The starting design was an antibody Fv directed at a PqqD family protein from Neptunomonas. All statements about its binding, structures and outcomes alike, come from computation rather than measurement.

Target: MKHYQTAIKLDDFLVAEFDYSVILHHVFSDKVLLVSSSVLSALQKLEQNVLYSVDQLTSLLNDSSDGQVDAVIKTMISEGLLK

Starting design: VH: QVQLQESGPGLVAPSQSLSITCTVSGFSLTDYNVNWVRQPPGKGLEWLGMIHYSGRTAYNSALKSRLSISKDNSKSQVFLKMNSLHTDDTARYYCARVRNNSSAYWGQGTTVTVSS VL: DIVLTQSPASLSASVGETVTITCRASGNLYLNLAWYQQKQGKSPQLLVYYKSTLADGVPSRFSGSGSGTQYSLKINSLQPDDFGSYYCQHNGRRYTFGGGTKLEIK

Here is the predicted structure of the unmutated complex.
């Protein structure tokens, strides 16, 4: 069974809103990432260096995603925000 | 569960140094930043500084010359040192892990009184 | 460094009223603003992060808003448990707190 962990450390980013997207600006490298508000909310719930199964991610994120948890998880995986 | 607990000297004389230890559990100091915040009696919150998970530090600009923050990752401890104390430094001192998820975690704080 | 100016410094209100606390910043904070509630003798508790997102367990009668340099915390239908002090906080490279607003029962 595949397990995932967060691929980024949010503490290093300043966060700006743009329409339906969120810009993450890394304070040290100036790298910029573009994510949805739903993905940002999901990333905020994850602990560093913790492995989650898909079932654990679904349970953890269910209250914040209004029933769209599966789509958010798939997006984070496909965009390399989970590793 | 994530917990932070401050331990300090209680009473300190002016011109001396303050040392406070924050002991953390439920997370690694190599993964998260820890912040120091103080609150004088009846007054607001004042950010003192932060130690980044990498070991880098940032300080309140007005207090930077008197502050030093360090940590021991293996002991899960963060240390605050403040030199040249004044009676104005009397406050409750907190350590906190903030902004890393949808919840913030604060210690209960420790009171330090600077008095002759 | 960002400076946060909170107003009012103190506020009296009755249960059931709606109040708004403001926080003016010396620069654009984008989403990097939080609100804390502190009851007497307790550690601060997070109410709002990323400007307008409620922390877990915070009732929907609290709401955060703002843009540019102007930010607000609104509390609808005040409850007895809402009285205490409120702080805005910016978490950029360096962190700053507003001066606080004490909300007292009228």
């Amino acid at each position: 069974m595949k397990h995932y962990q967060t691929a980024i450390k949010l503490d290093d980013f300043l966060v700006a809103e743009f329409d339906y997207s969120v810009i993450l600006h890394h304070v040290f490298s100036d790298k910029v990432l573009l994510v949805s508000s739903s993905v940002l909310s999901a990333l905020q719930k994850l602990e560093q260096n913790v492995l989650y199964s898909v079932d654990q991610l679904t349970s953890l994120l269910n209250d914040s995603s209004d029933g769209q948890v599966d789509a958010v998880i798939k997006t984070m995986i496909s965009e390399g925000l989970l590793k | 569960q994530v917990q932070l607990q401050e331990s300090g000297p209680g009473l300190v004389a002016p011109s001396q140094s303050l040392s406070i230890t924050c002991t953390v559990s439920g997370f690694s100091l190599t993964d998260y930043n820890v912040n120091w915040v103080r609150q004088p009696p009846g007054k607001g919150l004042e950010w003192l500084g932060m130690i980044h998970y990498s070991g880098r530090t940032a300080y309140n600009s007005a207090l930077k010359s008197r502050l030093s923050i360090s940590k021991d990752n293996s002991k899960s401890q963060v240390f605050l040192k403040m030199n040249s104390l004044h009676t104005d430094d009397t406050a409750r001192y907190y350590c906190a892990r903030v902004r890393n998820n949808s919840s913030a975690y604060w210690g209960q704080g420790t009171t330090v009184t600077v008095s002759s | 460094d960002i400076v946060l100016t909170q107003s009012p410094a103190s506020l009296s209100a009755s249960v059931g009223e709606t109040v708004t606390i403001t926080c003016r910043a010396s620069g654009n904070l984008y989403l990097n603003l939080a609100w804390y509630q502190q009851k007497q003798g307790k550690s601060p508790q997070l109410l709002v992060y990323y400007k307008s997102t409620l922390a877990d367990g915070v009732p929907s009668r609290f709401s955060g808003s703002g843009s540019g340099t102007q930010y607000s915390l609104k509390i609808n239908s005040l409850q007895p448990d809402d009285f205490g002090s409120y702080y805005c906080q910016h978490n950029g490279r360096r962190y700053t707190f507003g001066g606080g607003t004490k909300l007292e029962i009228k």

H: and L: mark heavy- and light-chain residues, numbered sequentially along each chain; unprefixed residues belong to the target. The heavy chain lay against loop residues K9, D12 and E47 to N49, and against F28. The light chain covered the strand from L14 to E17, helix residues L40, Q44 and K45, and V27. Each round changed the best design so far, called the template.

## Round 1

H:Y53K replaced a CDR-H2 tyrosine that packed against K9 and D12 and hydrogen-bonded to D12; L:L29E altered a CDR-L1 residue without steady contact. The pair was predicted to weaken binding greatly and was dropped. No reliable pose emerged. A lysine beside K9 may have been repelled, but either change could be responsible.

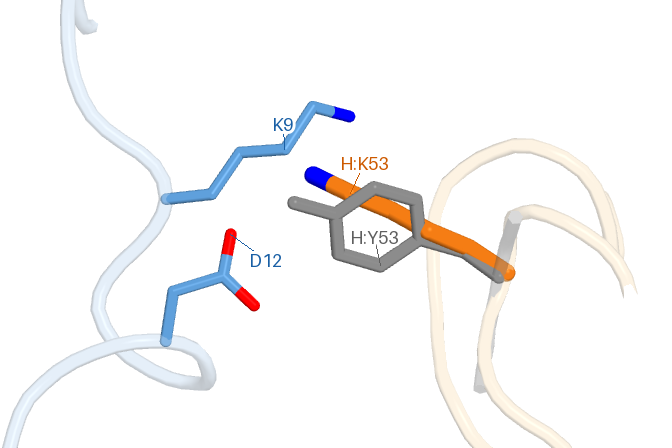
H:Y53K laid onto the earlier pose near K9 and D12, with the old side chain gray, the new one orange and target residues blue. These views use one predicted model apiece and draw its polar contacts as dashes; the text counts only contacts that most of the models share.

## Round 2

L:L31V shortened a CDR-L1 leucine that touched V15 and E17 and paired backbones with V15; L:D56R reversed a CDR-L2 charge that bridged to K45. Predicted binding deteriorated, so the template stayed. Valine kept the packing without the backbone bond, and arginine found no steady partner, unsurprisingly beside a lysine. Either loss could explain the decline.

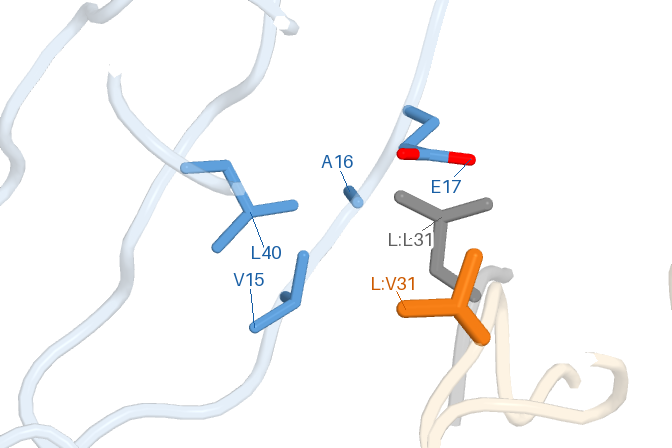
L:L31V with V15, A16, E17 and L40.

## Round 3

In CDR-H2, H:H52N replaced a histidine that bonded to D12 and rested on F28, while H:A58R lengthened a residue with no steady contact. Of template and variant, the better predicted binder was the variant, which became the template. Asparagine preserved both contacts, arginine reached F28 and the V27 backbone, and H:N33 gained hydrogen bonds to D11 and D12. The smaller asparagine may have let CDR-H1 approach that acidic loop.

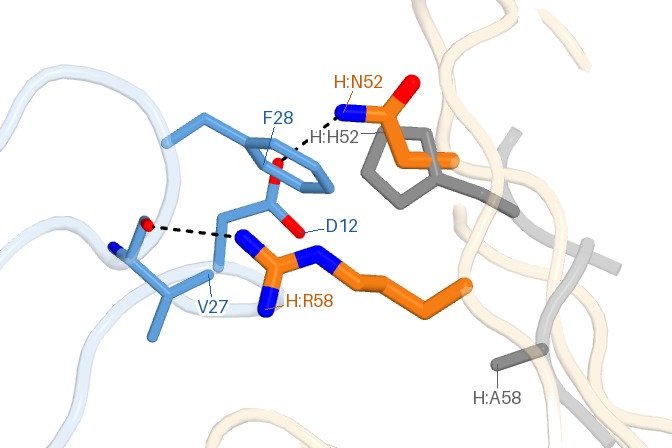
H:H52N and H:A58R with D12, V27 and F28.

## Round 4

H:R58V removed the arginine that had just reached V27 and F28. The modelled grip neither tightened nor loosened, and arginine was retained. Valine still touched F28 but could not bond to V27. Elsewhere, L:R93 lost a salt bridge with D30 and H:N100 gained a bond to the F13 backbone. The arginine's hydrogen bond seemed dispensable.

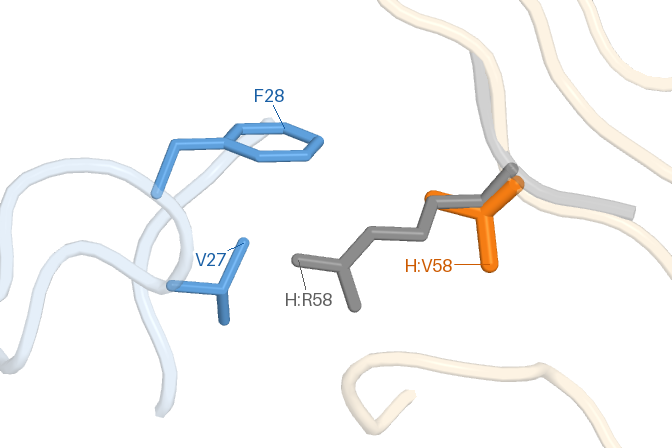
H:R58V with V27 and F28.

## Round 5

H:N101L changed a CDR-H3 asparagine that only grazed Q44, L46 and E47. The computed consequence was no real difference, and the template stood. Leucine merely brushed D11 and Q44, probably burying too little surface to matter.

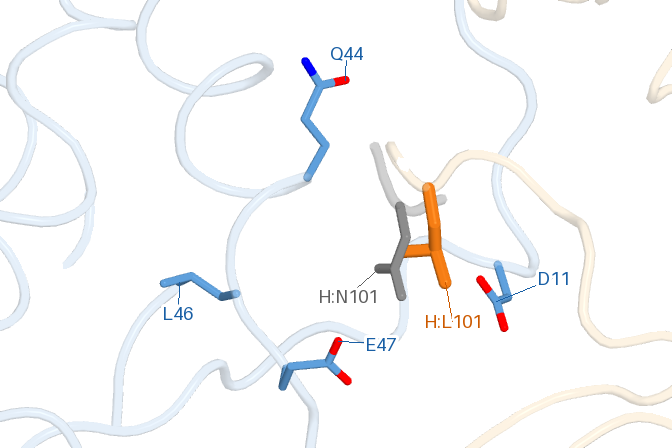
H:N101L with D11, Q44, L46 and E47.

## Round 6

H:N52Q lengthened the side chain contacting D12 and F28; L:R93N removed a CDR-L3 arginine that held V27 and bridged to D30. Together they were predicted to weaken binding sharply and were discarded. The pose shifted: glutamine had no steady contact, and L:N93 met F18 and the E17 backbone instead. Disturbing both sides of the V27–F28 loop may have unseated the binder.

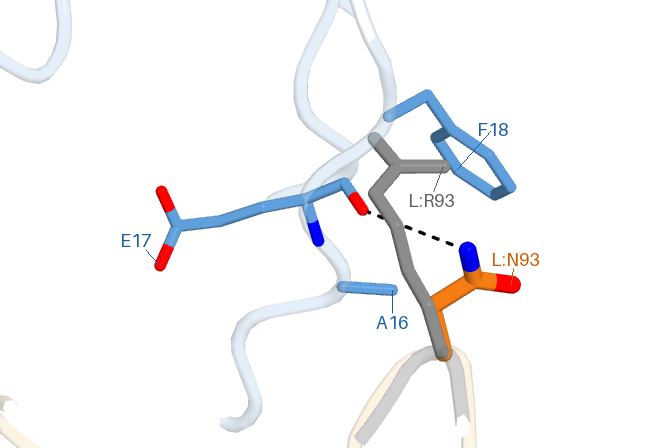
L:R93N with A16, E17 and F18, the old binder laid onto the new pose.

## Round 7

H:N52A removed the amide bonded to D12; L:Y49D replaced a framework tyrosine that packed against and hydrogen-bonded to Q44. Predicted binding deteriorated greatly, leaving the template in place. Alanine retained only F28, aspartate made no steady contact, and CDR-H1 lost bonds to D11 and E47. Both changes gave up polar contacts, so their shares could not be separated.

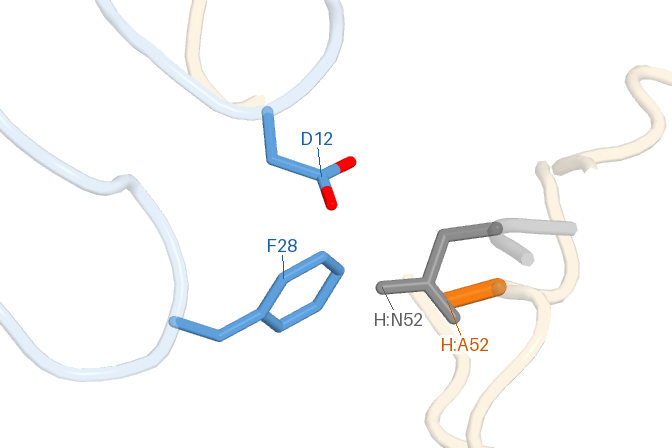
H:N52A with D12 and F28.

## Round 8

L:N32W enlarged a CDR-L1 asparagine that touched L14 and bonded to the V15 backbone. The better predicted binder was the template, by a wide margin. Tryptophan touched L14, V15, A16 and H25, and bonded to H25, but in a different pose and without the V15 bond. This strand edge apparently suited a small polar side chain better than a bulky ring.

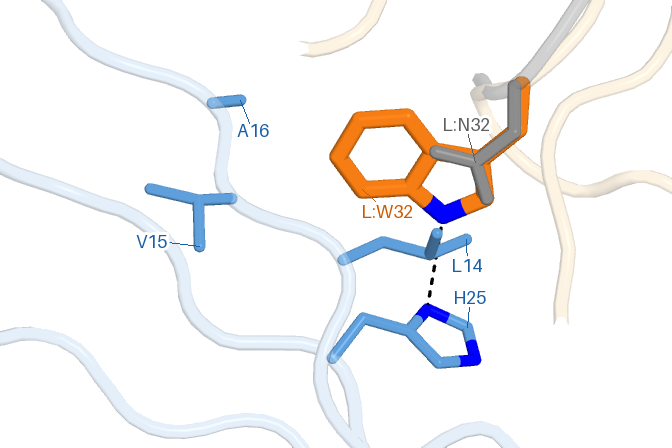
L:N32W with L14, V15, A16 and H25, the old binder laid onto the new pose.

## Round 9

H:Y53F removed the hydroxyl from a tyrosine touching K9 and bonded to D12 and H26; H:R97Y replaced the CDR-H3 arginine paired with E47. The computed grip was essentially unchanged, and neither change was kept. Phenylalanine held only K9, and the new tyrosine had no steady partner. H:R99 took over the E47 salt bridge, which may have compensated.

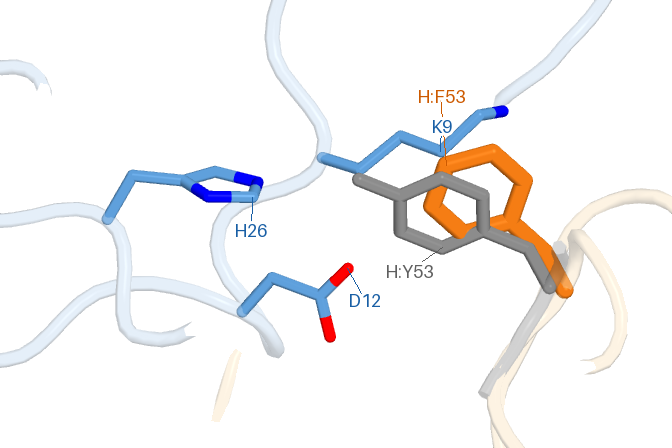
H:Y53F with K9, D12 and H26.

## Round 10

In CDR-H1, H:D31Y replaced an aspartate resting on Q48, and H:N33I replaced the asparagine engaging D11 and D12. The predicted consequence was a large loss, and both were dropped. The variant had no dependable pose. Isoleucine's side chain cannot hydrogen-bond to carboxylates, a plausible cause, though the tyrosine's bulk may also have contributed.

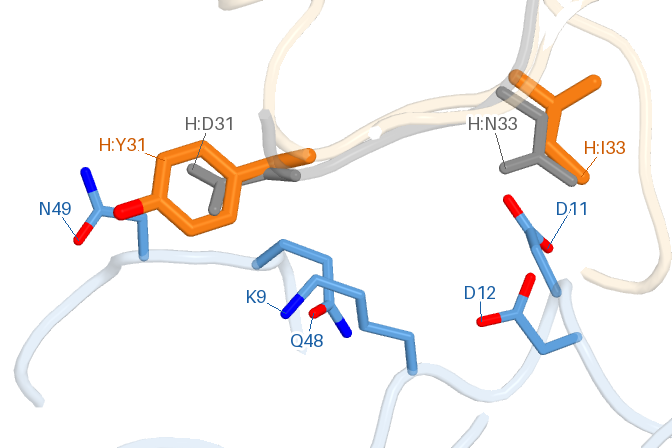
H:D31Y and H:N33I with K9, D11, D12, Q48 and N49.

## Round 11

H:R56V shortened a CDR-H2 arginine lying on F28; H:N101Y enlarged the asparagine grazing Q44, L46 and E47. The pair had no appreciable effect on predicted binding and was not adopted. Valine still touched F28 and tyrosine reached L10 and Q44, but H:Y32 lost its bonds to E47 and Q48. Gains and losses may have cancelled.

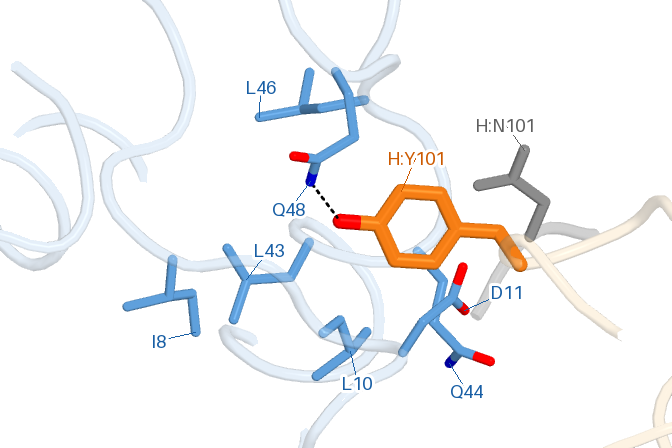
H:N101Y with nearby residues including L10, D11, Q44 and Q48.

## Round 12

H:N33H put a ring where asparagine engaged D11 and D12; L:Y30V shrank a CDR-L1 tyrosine lying on A16. Modelled binding deteriorated, and the template remained. Histidine still bonded to both aspartates, and valine touched A16 and E17. However, H:N52 lost its D12 bond and H:R58 its V27 bond, hinting that histidine crowded its neighbours.

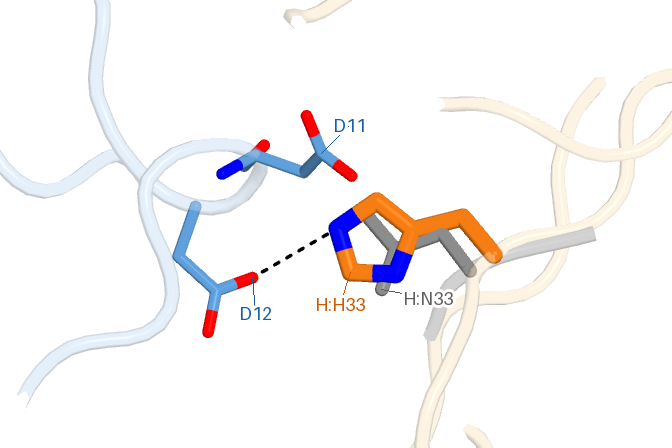
H:N33H with D11 and D12.

## Round 13

L:Y50A removed a CDR-L2 ring that packed against V15 and L40. Of the two designs, the better predicted binder was the variant, and it was carried forward. Alanine scarcely reached Q44, yet bonds appeared from H:N100 to the F13 backbone, between the H:S102 and Q44 backbones, and from L:R93 to H25. The tyrosine had probably kept the CDR3 loops from settling closer.

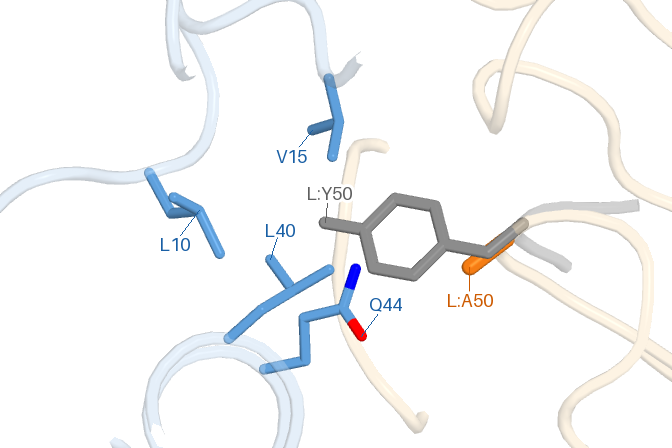
L:Y50A with L10, V15, L40 and Q44.

## Round 14

H:N52H restored histidine at the contact with D12 and F28, while H:R58V removed the arginine touching V27 and F28. The predicted grip loosened, so both were rejected. Histidine kept its position's contacts, but valine had no steady partner and H:N33 lost its hold on D11. Since H:R58V alone had been neutral on an earlier template, histidine was the likelier cause.

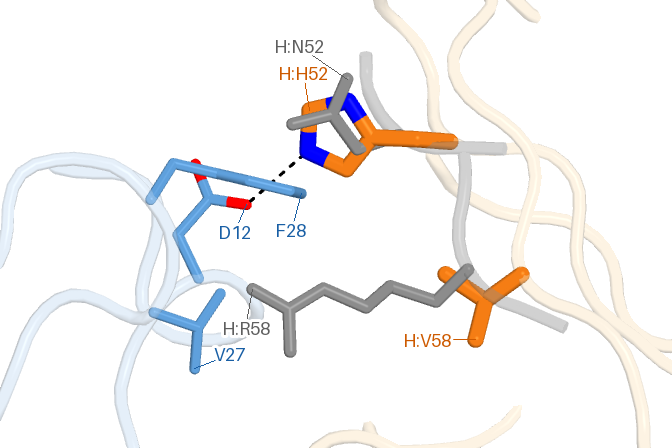
H:N52H and H:R58V with D12, V27 and F28.

## Round 15

H:N33H, now alone, again replaced the asparagine engaging D11 and D12. The computed consequence was a large loss, and asparagine stayed. Histidine still packed against D11 and bonded to D12, but the bond from its backbone to D11 was missing. That modest difference hardly explained the size of the drop, though a tight fit was plausible.

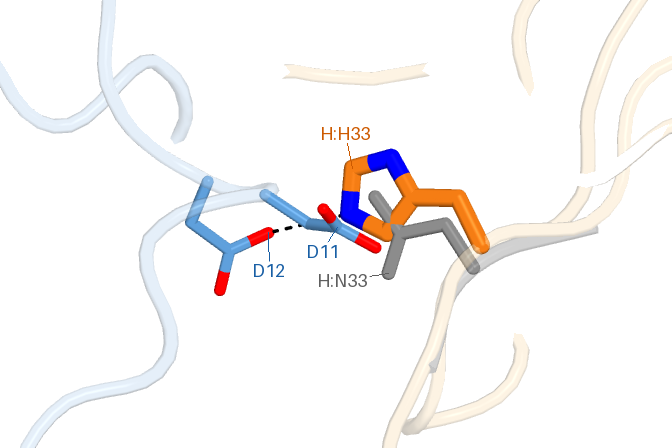
H:N33H with D11 and D12.

## Round 16

H:S102A changed a CDR-H3 serine whose backbone bonded to that of Q44; L:Y95K changed a CDR-L3 tyrosine without steady contact. The pair was predicted to improve binding and became the template. Neither new residue steadily touched the target. Instead, H:V98 met D11 and H:R99 engaged E47 and the Q44 backbone, while H:Y53 released D12. The benefit was probably indirect, through rearrangement of CDR-H3, and could not be assigned to either change.

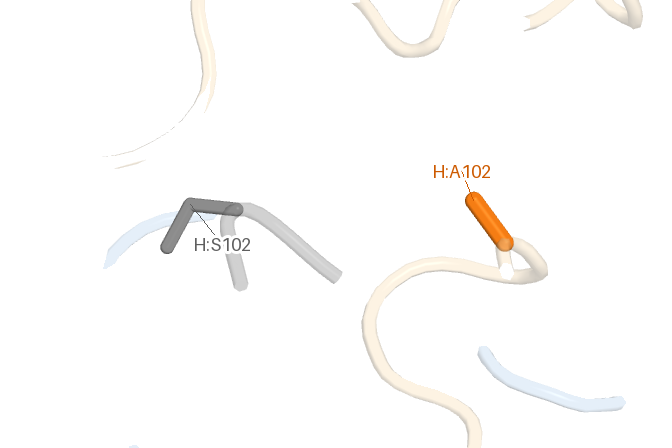
H:S102A, the old binder laid onto the new pose, with no target residue close enough to draw.

## Round 17

H:R58S shortened the arginine touching V27 and F28; H:V98I enlarged the CDR-H3 valine resting on D11. Predicted binding deteriorated, and the template was kept. Serine made no steady contact, isoleucine only skimmed D11, and H:R99 lost Q44 and E47. Given the earlier tolerance of H:R58V, disturbance of CDR-H3 was a plausible cause, although losing F28 packing may also have mattered.

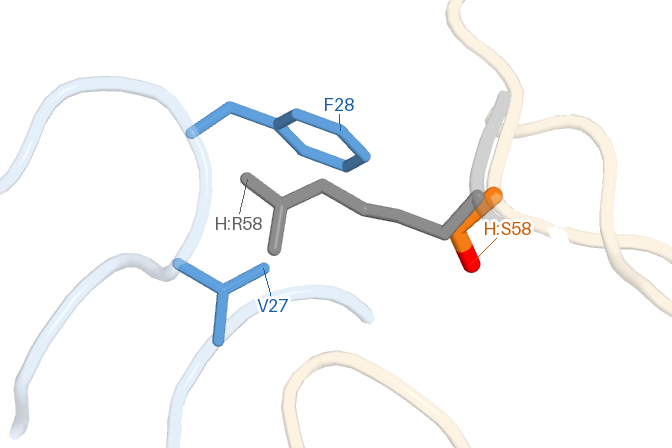
H:R58S with V27 and F28.

## What the predictions favored

The best design came from round 16 and carried H:H52N, H:A58R, H:S102A, L:Y50A and L:Y95K. It was predicted to bind far better than the start, with a confidently modelled interface.

Final design: VH: QVQLQESGPGLVAPSQSLSITCTVSGFSLTDYNVNWVRQPPGKGLEWLGMINYSGRTRYNSALKSRLSISKDNSKSQVFLKMNSLHTDDTARYYCARVRNNASAYWGQGTTVTVSS VL: DIVLTQSPASLSASVGETVTITCRASGNLYLNLAWYQQKQGKSPQLLVYAKSTLADGVPSRFSGSGSGTQYSLKINSLQPDDFGSYYCQHNGRRKTFGGGTKLEIK

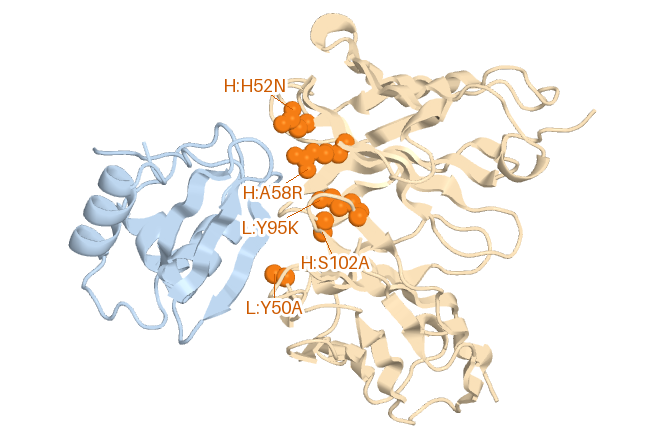
The final complex, target pale blue and binder pale orange, with side chains that differ from the start as orange spheres.

At the acidic D11–D12 loop, the predictions favored compact hydrogen-bonding side chains, namely H:N33 and H:N52. Along the L14–E17 strand, they favored the backbone pairing of L:L31 and the small amide of L:N32. Around V27 and F28, the best design used L:R93, which also reached H25 and D30, and packing from H:R56 and H:R58, where valine was tolerated in some settings.

On the other side, E47 was paired with a CDR-H3 arginine, finally H:R99, while H:Y32 held E47 and Q48 and L:Y49 lay against Q44. A small residue at L:50 was preferred, apparently leaving room for CDR-H3. An aromatic ring at H:53 covered K9, and its hydroxyl seemed optional.

The predictions argued against bulk at H:33, L:32 and L:50 and, less certainly because the changes were paired, against replacing H:N52 or L:R93, placing positive charge beside K9 or K45, or putting an acid at L:49. Overall, they favored room for the loops to form hydrogen bonds over extra contact from large side chains.